Biochemist: How does this starting design, a 76-residue minibinder, sit on its target, a MarR family transcriptional regulator for hemolysin from Pseudomonadota?

Target: MDDDAPALPRQRFGMRFVVLARRWRRALDAQLAALGLTDAGWPPLMYLAQAGGGLTQRELAERIGIDGSSLVRLLDQHARAGWIERRDDPQDRRTWRLFLTRDGRAVVRRIQTVLDRVESRMLAGLDDAQLQALLDGFDRIGEGIAAMESDA

Starting design: MVLVDFKSPEEARAWIREAEDRYERNVARALQEARENADEEDSEERKADALFEAADQLENALYPALKYLELVEREQ

Predicted complex (target, then binder):
């Protein structure tokens, strides 16, 4: 029998994390595709809803982590669908604030239901203690990344 | 799916208070506008639309905080 040592968790983590994150996102997108939403189309609506008020385009782009030109195209699609509207900012006439319409809020409720169900299924094999340990680990990894960015 | 990150129950409760305060301001504004424009033909429709929007905005803003607090309470 050969004397193979198993690969250390530290050596296997990075690629497993990247691949899993990609698979996770694709699973969400596949379930929402039945609602006619693109893989890029649902996050702006969800962020806008959960922010609790009108966001500027810049604030929304920052929360999503996409560039402004990509967001403009998505917002135009949502405006044509009747899900969002733009209102003048009374404090700055050169800035629009973004709001969900009544139809947009209805779409958001449907998306929330689907995402909650899909996530519950994907996480069904873990208990709360295991999930908390993962979240704590993610926080520590994030701190390590931030430290590297500060040193650069 | 919760897109807002809370670090403590206190932060989630503050989020709820801010959402409720915003709701109260929006309702007060809608009622004041309806009073000031009571003689206009579409005044009642505009009031109803504004109140409905305020309620929907509140519900959507509460979602992440209520979800977070539910999970914390289950661990107790």
């Amino acid at each position: 029998m050969d004397d193979d040592a198993p690969a250390l968790p530290r050596q296997r983590f990075g690629m497993r994390f990247v691949v899993l994150a990609r698979r996770w996102r694709r699973a969400l997108d596949a379930q929402l595709a039945a609602l006619g939403l693109t893989d890029a189309g649902w996050p702006p609506l969800m962020y806008l809803a959960q922010a609790g008020g009108g966001l500027t385009q810049r604030e929304l782009a920052e929360r999503i982590g996409i560039d402004g030109s990509s967001l403009v195209r998505l917002l135009d699609q949502h405006a044509r669908a009747g899900w969002i509207e733009r209102r003048d900012d009374p404090q700055d006439r050169r800035t629009w604030r973004l709001f969900l319409t009544r139809d947009g809020r209805a779409v958001v409720r449907r998306i929330q239901t689907v995402l909650d169900r899909v996530e519950s299924r994907m996480l069904a094999g873990l208990d709360d203690a295991q999930l908390q340990a993962l979240l704590d680990g993610f926080d520590r990894i994030g701190e390590g990344i931030a430290a590297m960015e500060s040193d650069a | 799916m919760v897109l807002v990150d809370f670090k403590s129950p206190e932060e989630a409760r503050a989020w709820i208070r801010e959402a409720e305060d915003r709701y109260e301001r929006n309702v007060a504004r809608a009622l004041q506008e309806a009073r000031e424009n009571a003689d206009e033909e579409d005044s009642e429709e505009r009031k109803a639309d504004a109140l409905f929007e305020a309620a929907d905005q509140l519900e959507n803003a509460l979602y992440p905080a209520l979800k977070y607090l539910e999970l914390v309470e289950r661990e107790q």

Structural biologist: The predictions cannot place it reliably on the target. All the structures and binding outcomes here come from computation, not experiment.

Biochemist: What does Met1→Pro do at the binder's N-terminus?

Structural biologist: It is computed to be unfavorable, so the starting design remains the current lead. Neither version docks convincingly, which leaves no contacts to explain the result at this loop position.

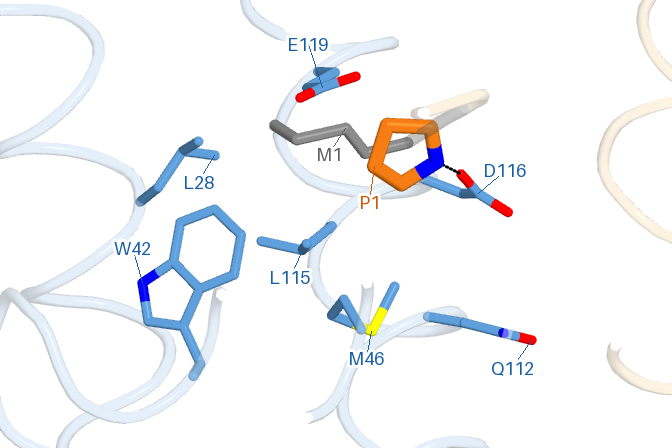
Met1→Pro, with the old side chain gray, the new one orange, and target residues including Trp42 and Leu115 blue. Only one of the repeated predictions is pictured each time, with dashes for its possible hydrogen bonds; the discussion ignores those that don't recur across predictions.

Biochemist: And a positive charge there, Met1→Arg?

Structural biologist: That mutant is predicted to bind more weakly too. Its placement is also uncertain, so I cannot tie the loss to a particular target residue.

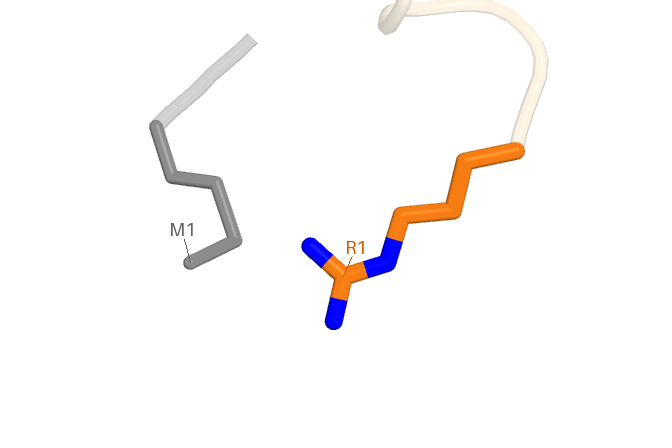
Met1→Arg, with the old binder laid onto the new pose and no target residue near enough to draw.

Biochemist: What about Met1→Leu?

Structural biologist: Again, weaker binding is predicted. Leucine keeps the position hydrophobic, but without a dependable pose the cause is unclear. Met1 stays.

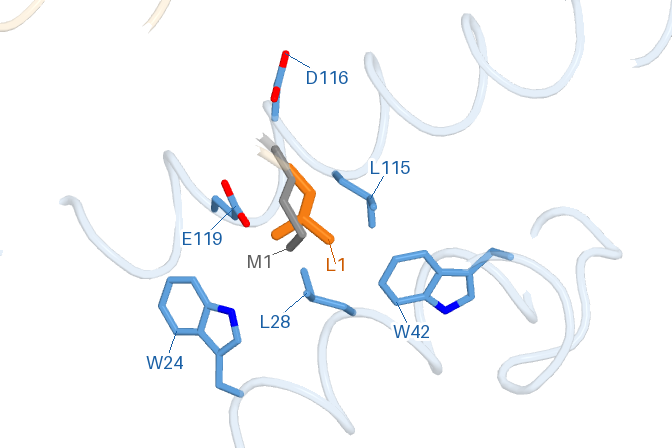
Met1→Leu, with target residues including Leu28, Trp42 and Leu115.

Biochemist: How does Phe52→Glu fare in the binder's second helix?

Structural biologist: It is computed to be favorable, and this mutant becomes the current lead. The binder now has a well-defined pose, in which its Glu52 forms a salt bridge with target Arg102. A carboxylate can pair with that positive charge as phenylalanine cannot, which plausibly helps locate the helix.

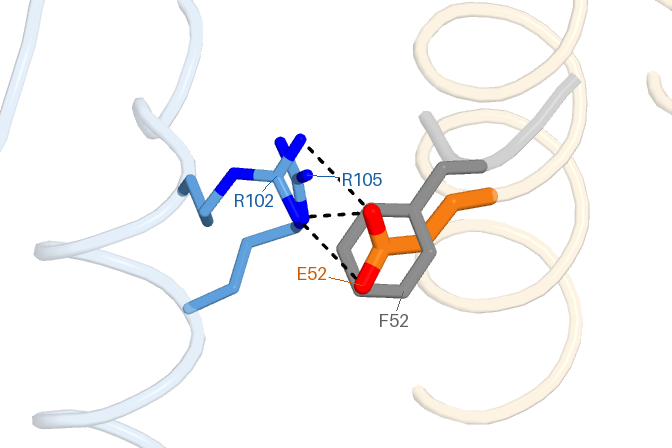
Phe52→Glu beside target Arg102 and Arg105.

Biochemist: Further along that helix, what happens with Tyr63→Leu?

Structural biologist: The mutant is predicted to bind far more weakly. Tyr63 rests against target Gln50, Gln112 and Asp116 and hydrogen bonds to Asp116, whereas with leucine the pose becomes uncertain. This polar patch probably suits tyrosine's long ring and hydroxyl better than a shorter, purely greasy side chain.

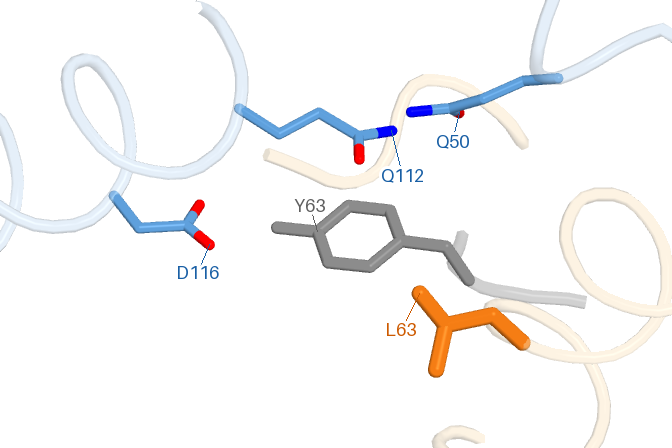
Tyr63→Leu, with target Gln50, Gln112 and Asp116.

Biochemist: And shortening an amide, with Gln57→Asn?

Structural biologist: Tighter binding is predicted, so Asn57 joins Glu52 in the current lead. From the second helix, glutamine only grazes target Gly52 and Phe99, while asparagine settles against Gly52, in a target loop. The shorter side chain may fit better there, although binder Arg22 loses its packing and hydrogen bond with that glycine's backbone.

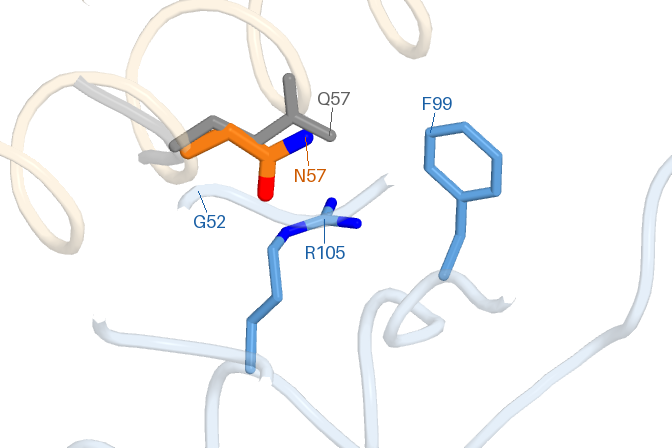
Gln57→Asn near target Gly52, Phe99 and Arg105.

Biochemist: Back in the N-terminal loop, what does Val4→Ser do?

Structural biologist: It is computed to be strongly unfavorable. Valine only brushes target Gln50, yet the serine mutant has no reliable placement. So slight a contact does not explain so large a loss.

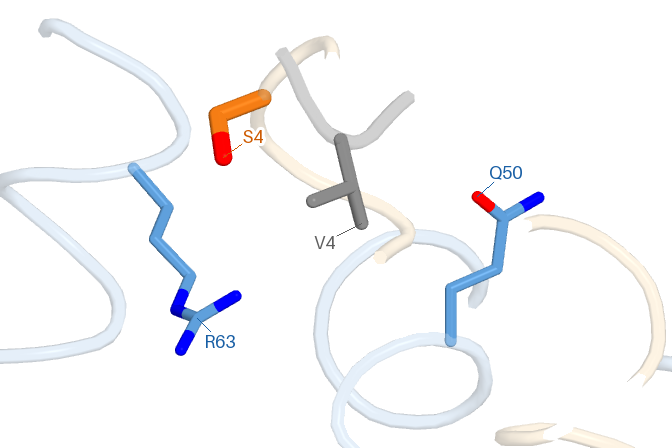
Val4→Ser, with the mutant laid onto the earlier design's pose near target Gln50 and Arg63.

Biochemist: What about Asp56→Asn in the second helix?

Structural biologist: Predicted binding is much weaker. Asp56 lies against target Arg105 and forms salt bridges with it and Arg109; with asparagine, the binder no longer docks convincingly. The side chains are nearly the same size, which points to the negative charge as the feature that matters.

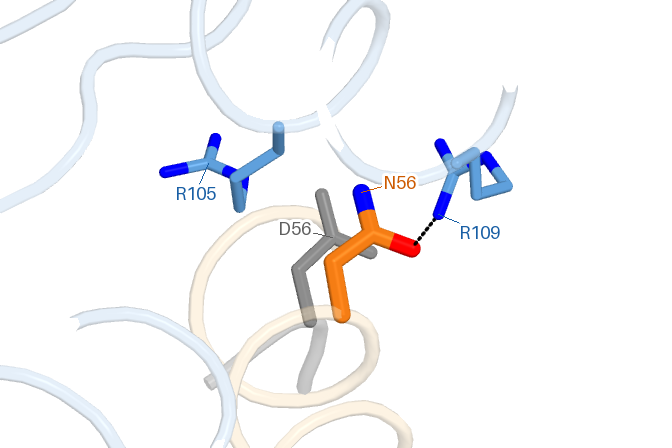
Asp56→Asn beside target Arg105 and Arg109.

Biochemist: How does Val2→Met compare with the current lead?

Structural biologist: It is predicted to bind more weakly, so valine stays. Either residue at this loop position just skims target Gln50, and the contacts offer no clear reason for the difference.

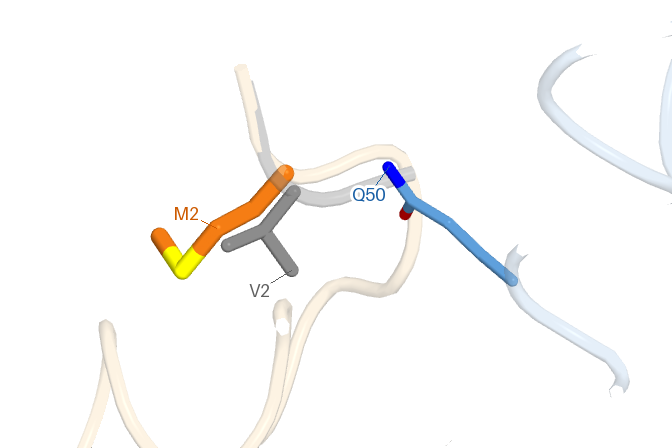
Val2→Met near target Gln50.

Biochemist: And its neighbor, Leu3→Tyr?

Structural biologist: That mutation is computed to be unfavorable. Leu3 nestles against Met46, Tyr47 and Gln50 on a target helix, with a backbone hydrogen bond to Gln50. Tyrosine keeps all of this and also reaches target Trp42, so extra contact need not help. Its bulk or hydroxyl may suit this largely hydrophobic patch less well.

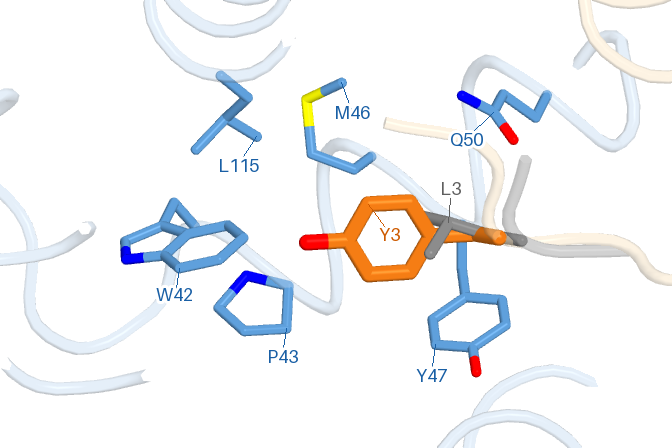
Leu3→Tyr among target residues including Trp42, Met46, Tyr47 and Gln50.

Biochemist: What does Asn57→Thr do?

Structural biologist: Predicted binding is essentially unchanged, and the current lead keeps asparagine. Threonine also sits against target Gly52, and binder Arg22 regains its packing and hydrogen bond there, without a net benefit. Either compact polar side chain seems acceptable.

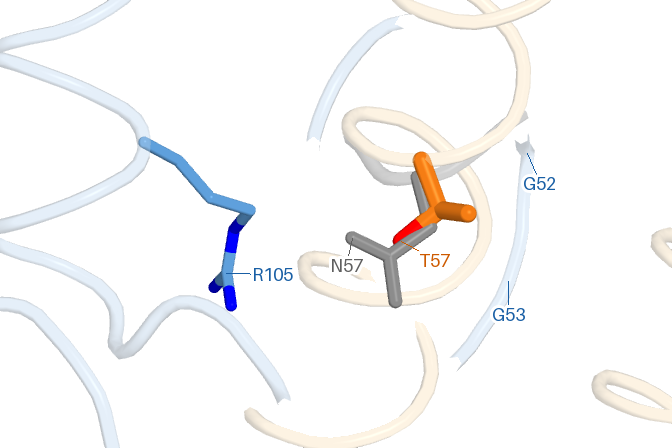
Asn57→Thr, with target Gly52, Gly53 and Arg105.

Biochemist: And Glu53→Gln, in the same helix?

Structural biologist: This mutant is predicted to bind far more weakly. Glu53 forms a salt bridge with Arg87, on a target strand, and leans on target Arg105. Glutamine has a similar shape but no charge, and the pose becomes unreliable, suggesting that the salt bridge helps hold the binder in place.

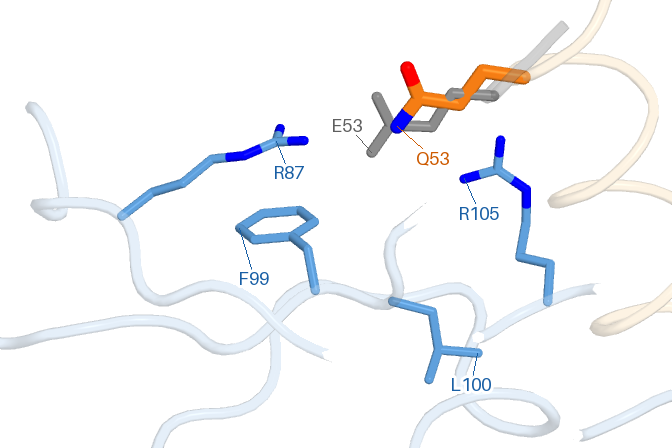
Glu53→Gln, with target Arg87, Phe99, Leu100 and Arg105.

Biochemist: What about an aromatic residue there, Glu53→Tyr?

Structural biologist: It too is computed to be highly unfavorable, and again no pose is dependable. Tyrosine can stack on arginine, but it cannot replace the salt bridge to target Arg87. Both replacements remove the charge, the likeliest shared cause, and Glu53 stays.

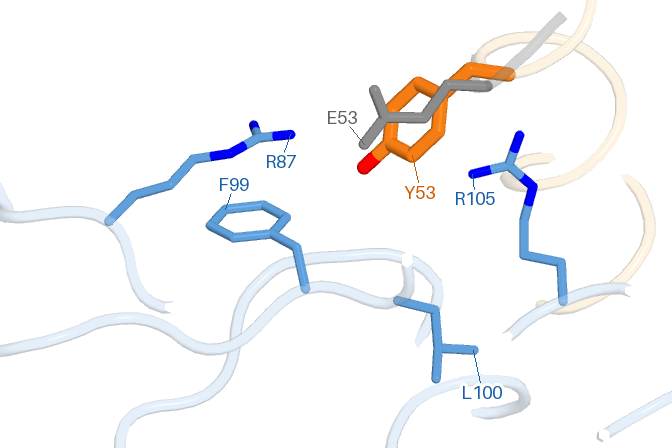
Glu53→Tyr, with target Arg87, Phe99, Leu100 and Arg105.

Biochemist: How does Leu3→Asn fare?

Structural biologist: Much weaker binding is predicted. Leucine's fit against target Met46, Tyr47 and Gln50 gives way to an uncertain placement. Taken with the tyrosine mutant, this suggests that the patch prefers a medium-sized nonpolar residue and tolerates a large ring better than a small amide.

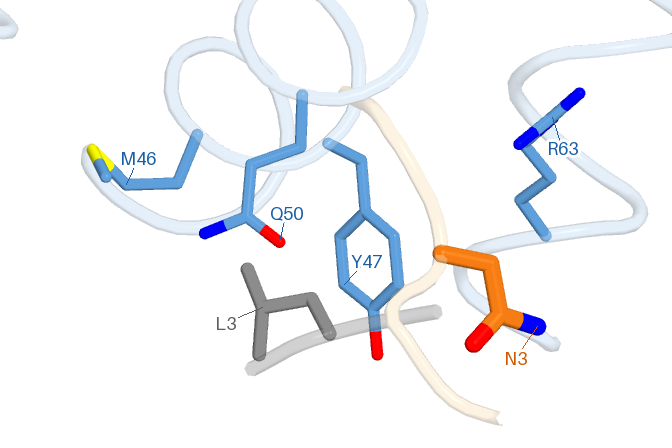
Leu3→Asn, with the mutant laid onto the earlier design's pose near target Met46, Tyr47, Gln50 and Arg63.

Biochemist: What happens with Leu71→Tyr, toward the binder's C-terminus?

Structural biologist: It is computed to be favorable, and Tyr71 enters the current lead. Leucine has no consistent target contact from this part of the second helix, while tyrosine lightly touches target Asp128. However, binder Glu75 now lies near that same negative charge, and binder Met1 loses its contact with target Leu28. These changes do not readily explain the gain.

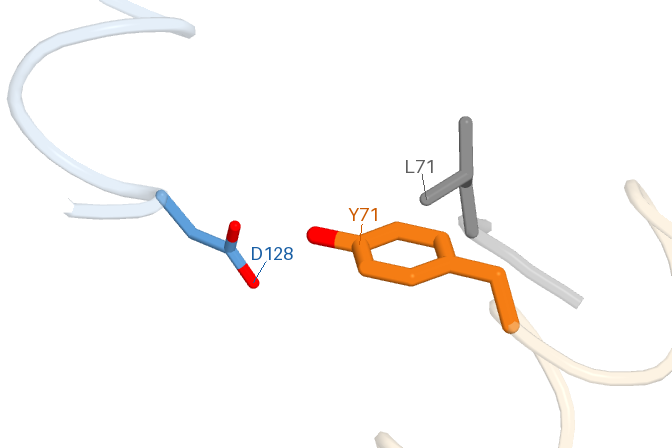
Leu71→Tyr near target Asp128.

Biochemist: And Met1→Pro on this background?

Structural biologist: The mutant is predicted to bind more tightly and becomes the current lead. Methionine lies against target Trp42, Leu115 and Glu119, with backbone hydrogen bonds to target Gln50 and Asp116. Proline keeps only the Trp42, Leu115 and Gln50 interactions. Meanwhile, binder Leu3 gains contact with target Trp42, and binder Tyr63 loses its hydrogen bond to target Asp116.

Proline's rigid ring may help seat the loop on the hydrophobic patch. The same mutation is computed to be unfavorable in the starting design, so its benefit perhaps depends on the rest of the binder already being anchored.

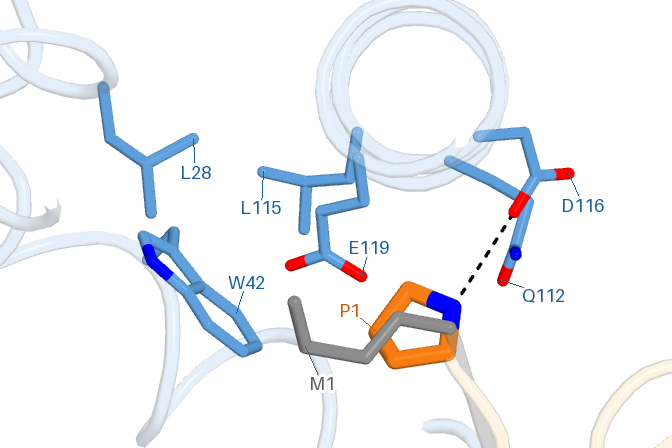
Met1→Pro, with target residues including Trp42, Leu115, Asp116 and Glu119.

Biochemist: Which design ranks best overall?

Structural biologist: The one carrying Met1→Pro, Phe52→Glu, Gln57→Asn and Leu71→Tyr. It is predicted to bind far more tightly than the starting design, with a confidently modelled interface.

Best design: PVLVDFKSPEEARAWIREAEDRYERNVARALQEARENADEEDSEERKADALEEAADNLENALYPALKYLEYVEREQ

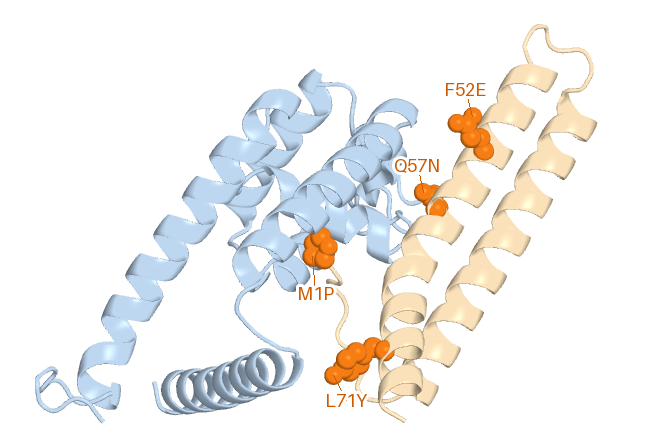
The whole final complex, with the target pale blue, the binder pale orange and the side chains that differ from the start as orange spheres.

Biochemist: So what does this target want from a binder?

Structural biologist: The predictions favor an acidic helix face against the target's arginines, with binder Glu52, Glu53 and Asp56 pairing with Arg102, Arg87 and Arg105, respectively. Nearby, they favor a compact polar residue at binder position 57, asparagine or threonine, against target Gly52. They also favor tyrosine at 63, which in the best design lies against target Gln112 and hydrogen bonds to it.

In the N-terminal loop, they favor modest nonpolar side chains: Leu3 against target Trp42, Met46 and Tyr47 and, with the other mutations in place, Pro1 against target Trp42 and Leu115. Both make backbone hydrogen bonds to target Gln50. Binder Val2, Val4 and Tyr71 are also preferred, for less clear reasons.

The changes to avoid, with the largest predicted costs, are removing the charge at binder position 53 or 56, trading Tyr63 for leucine, and putting a small polar residue at 3 or 4.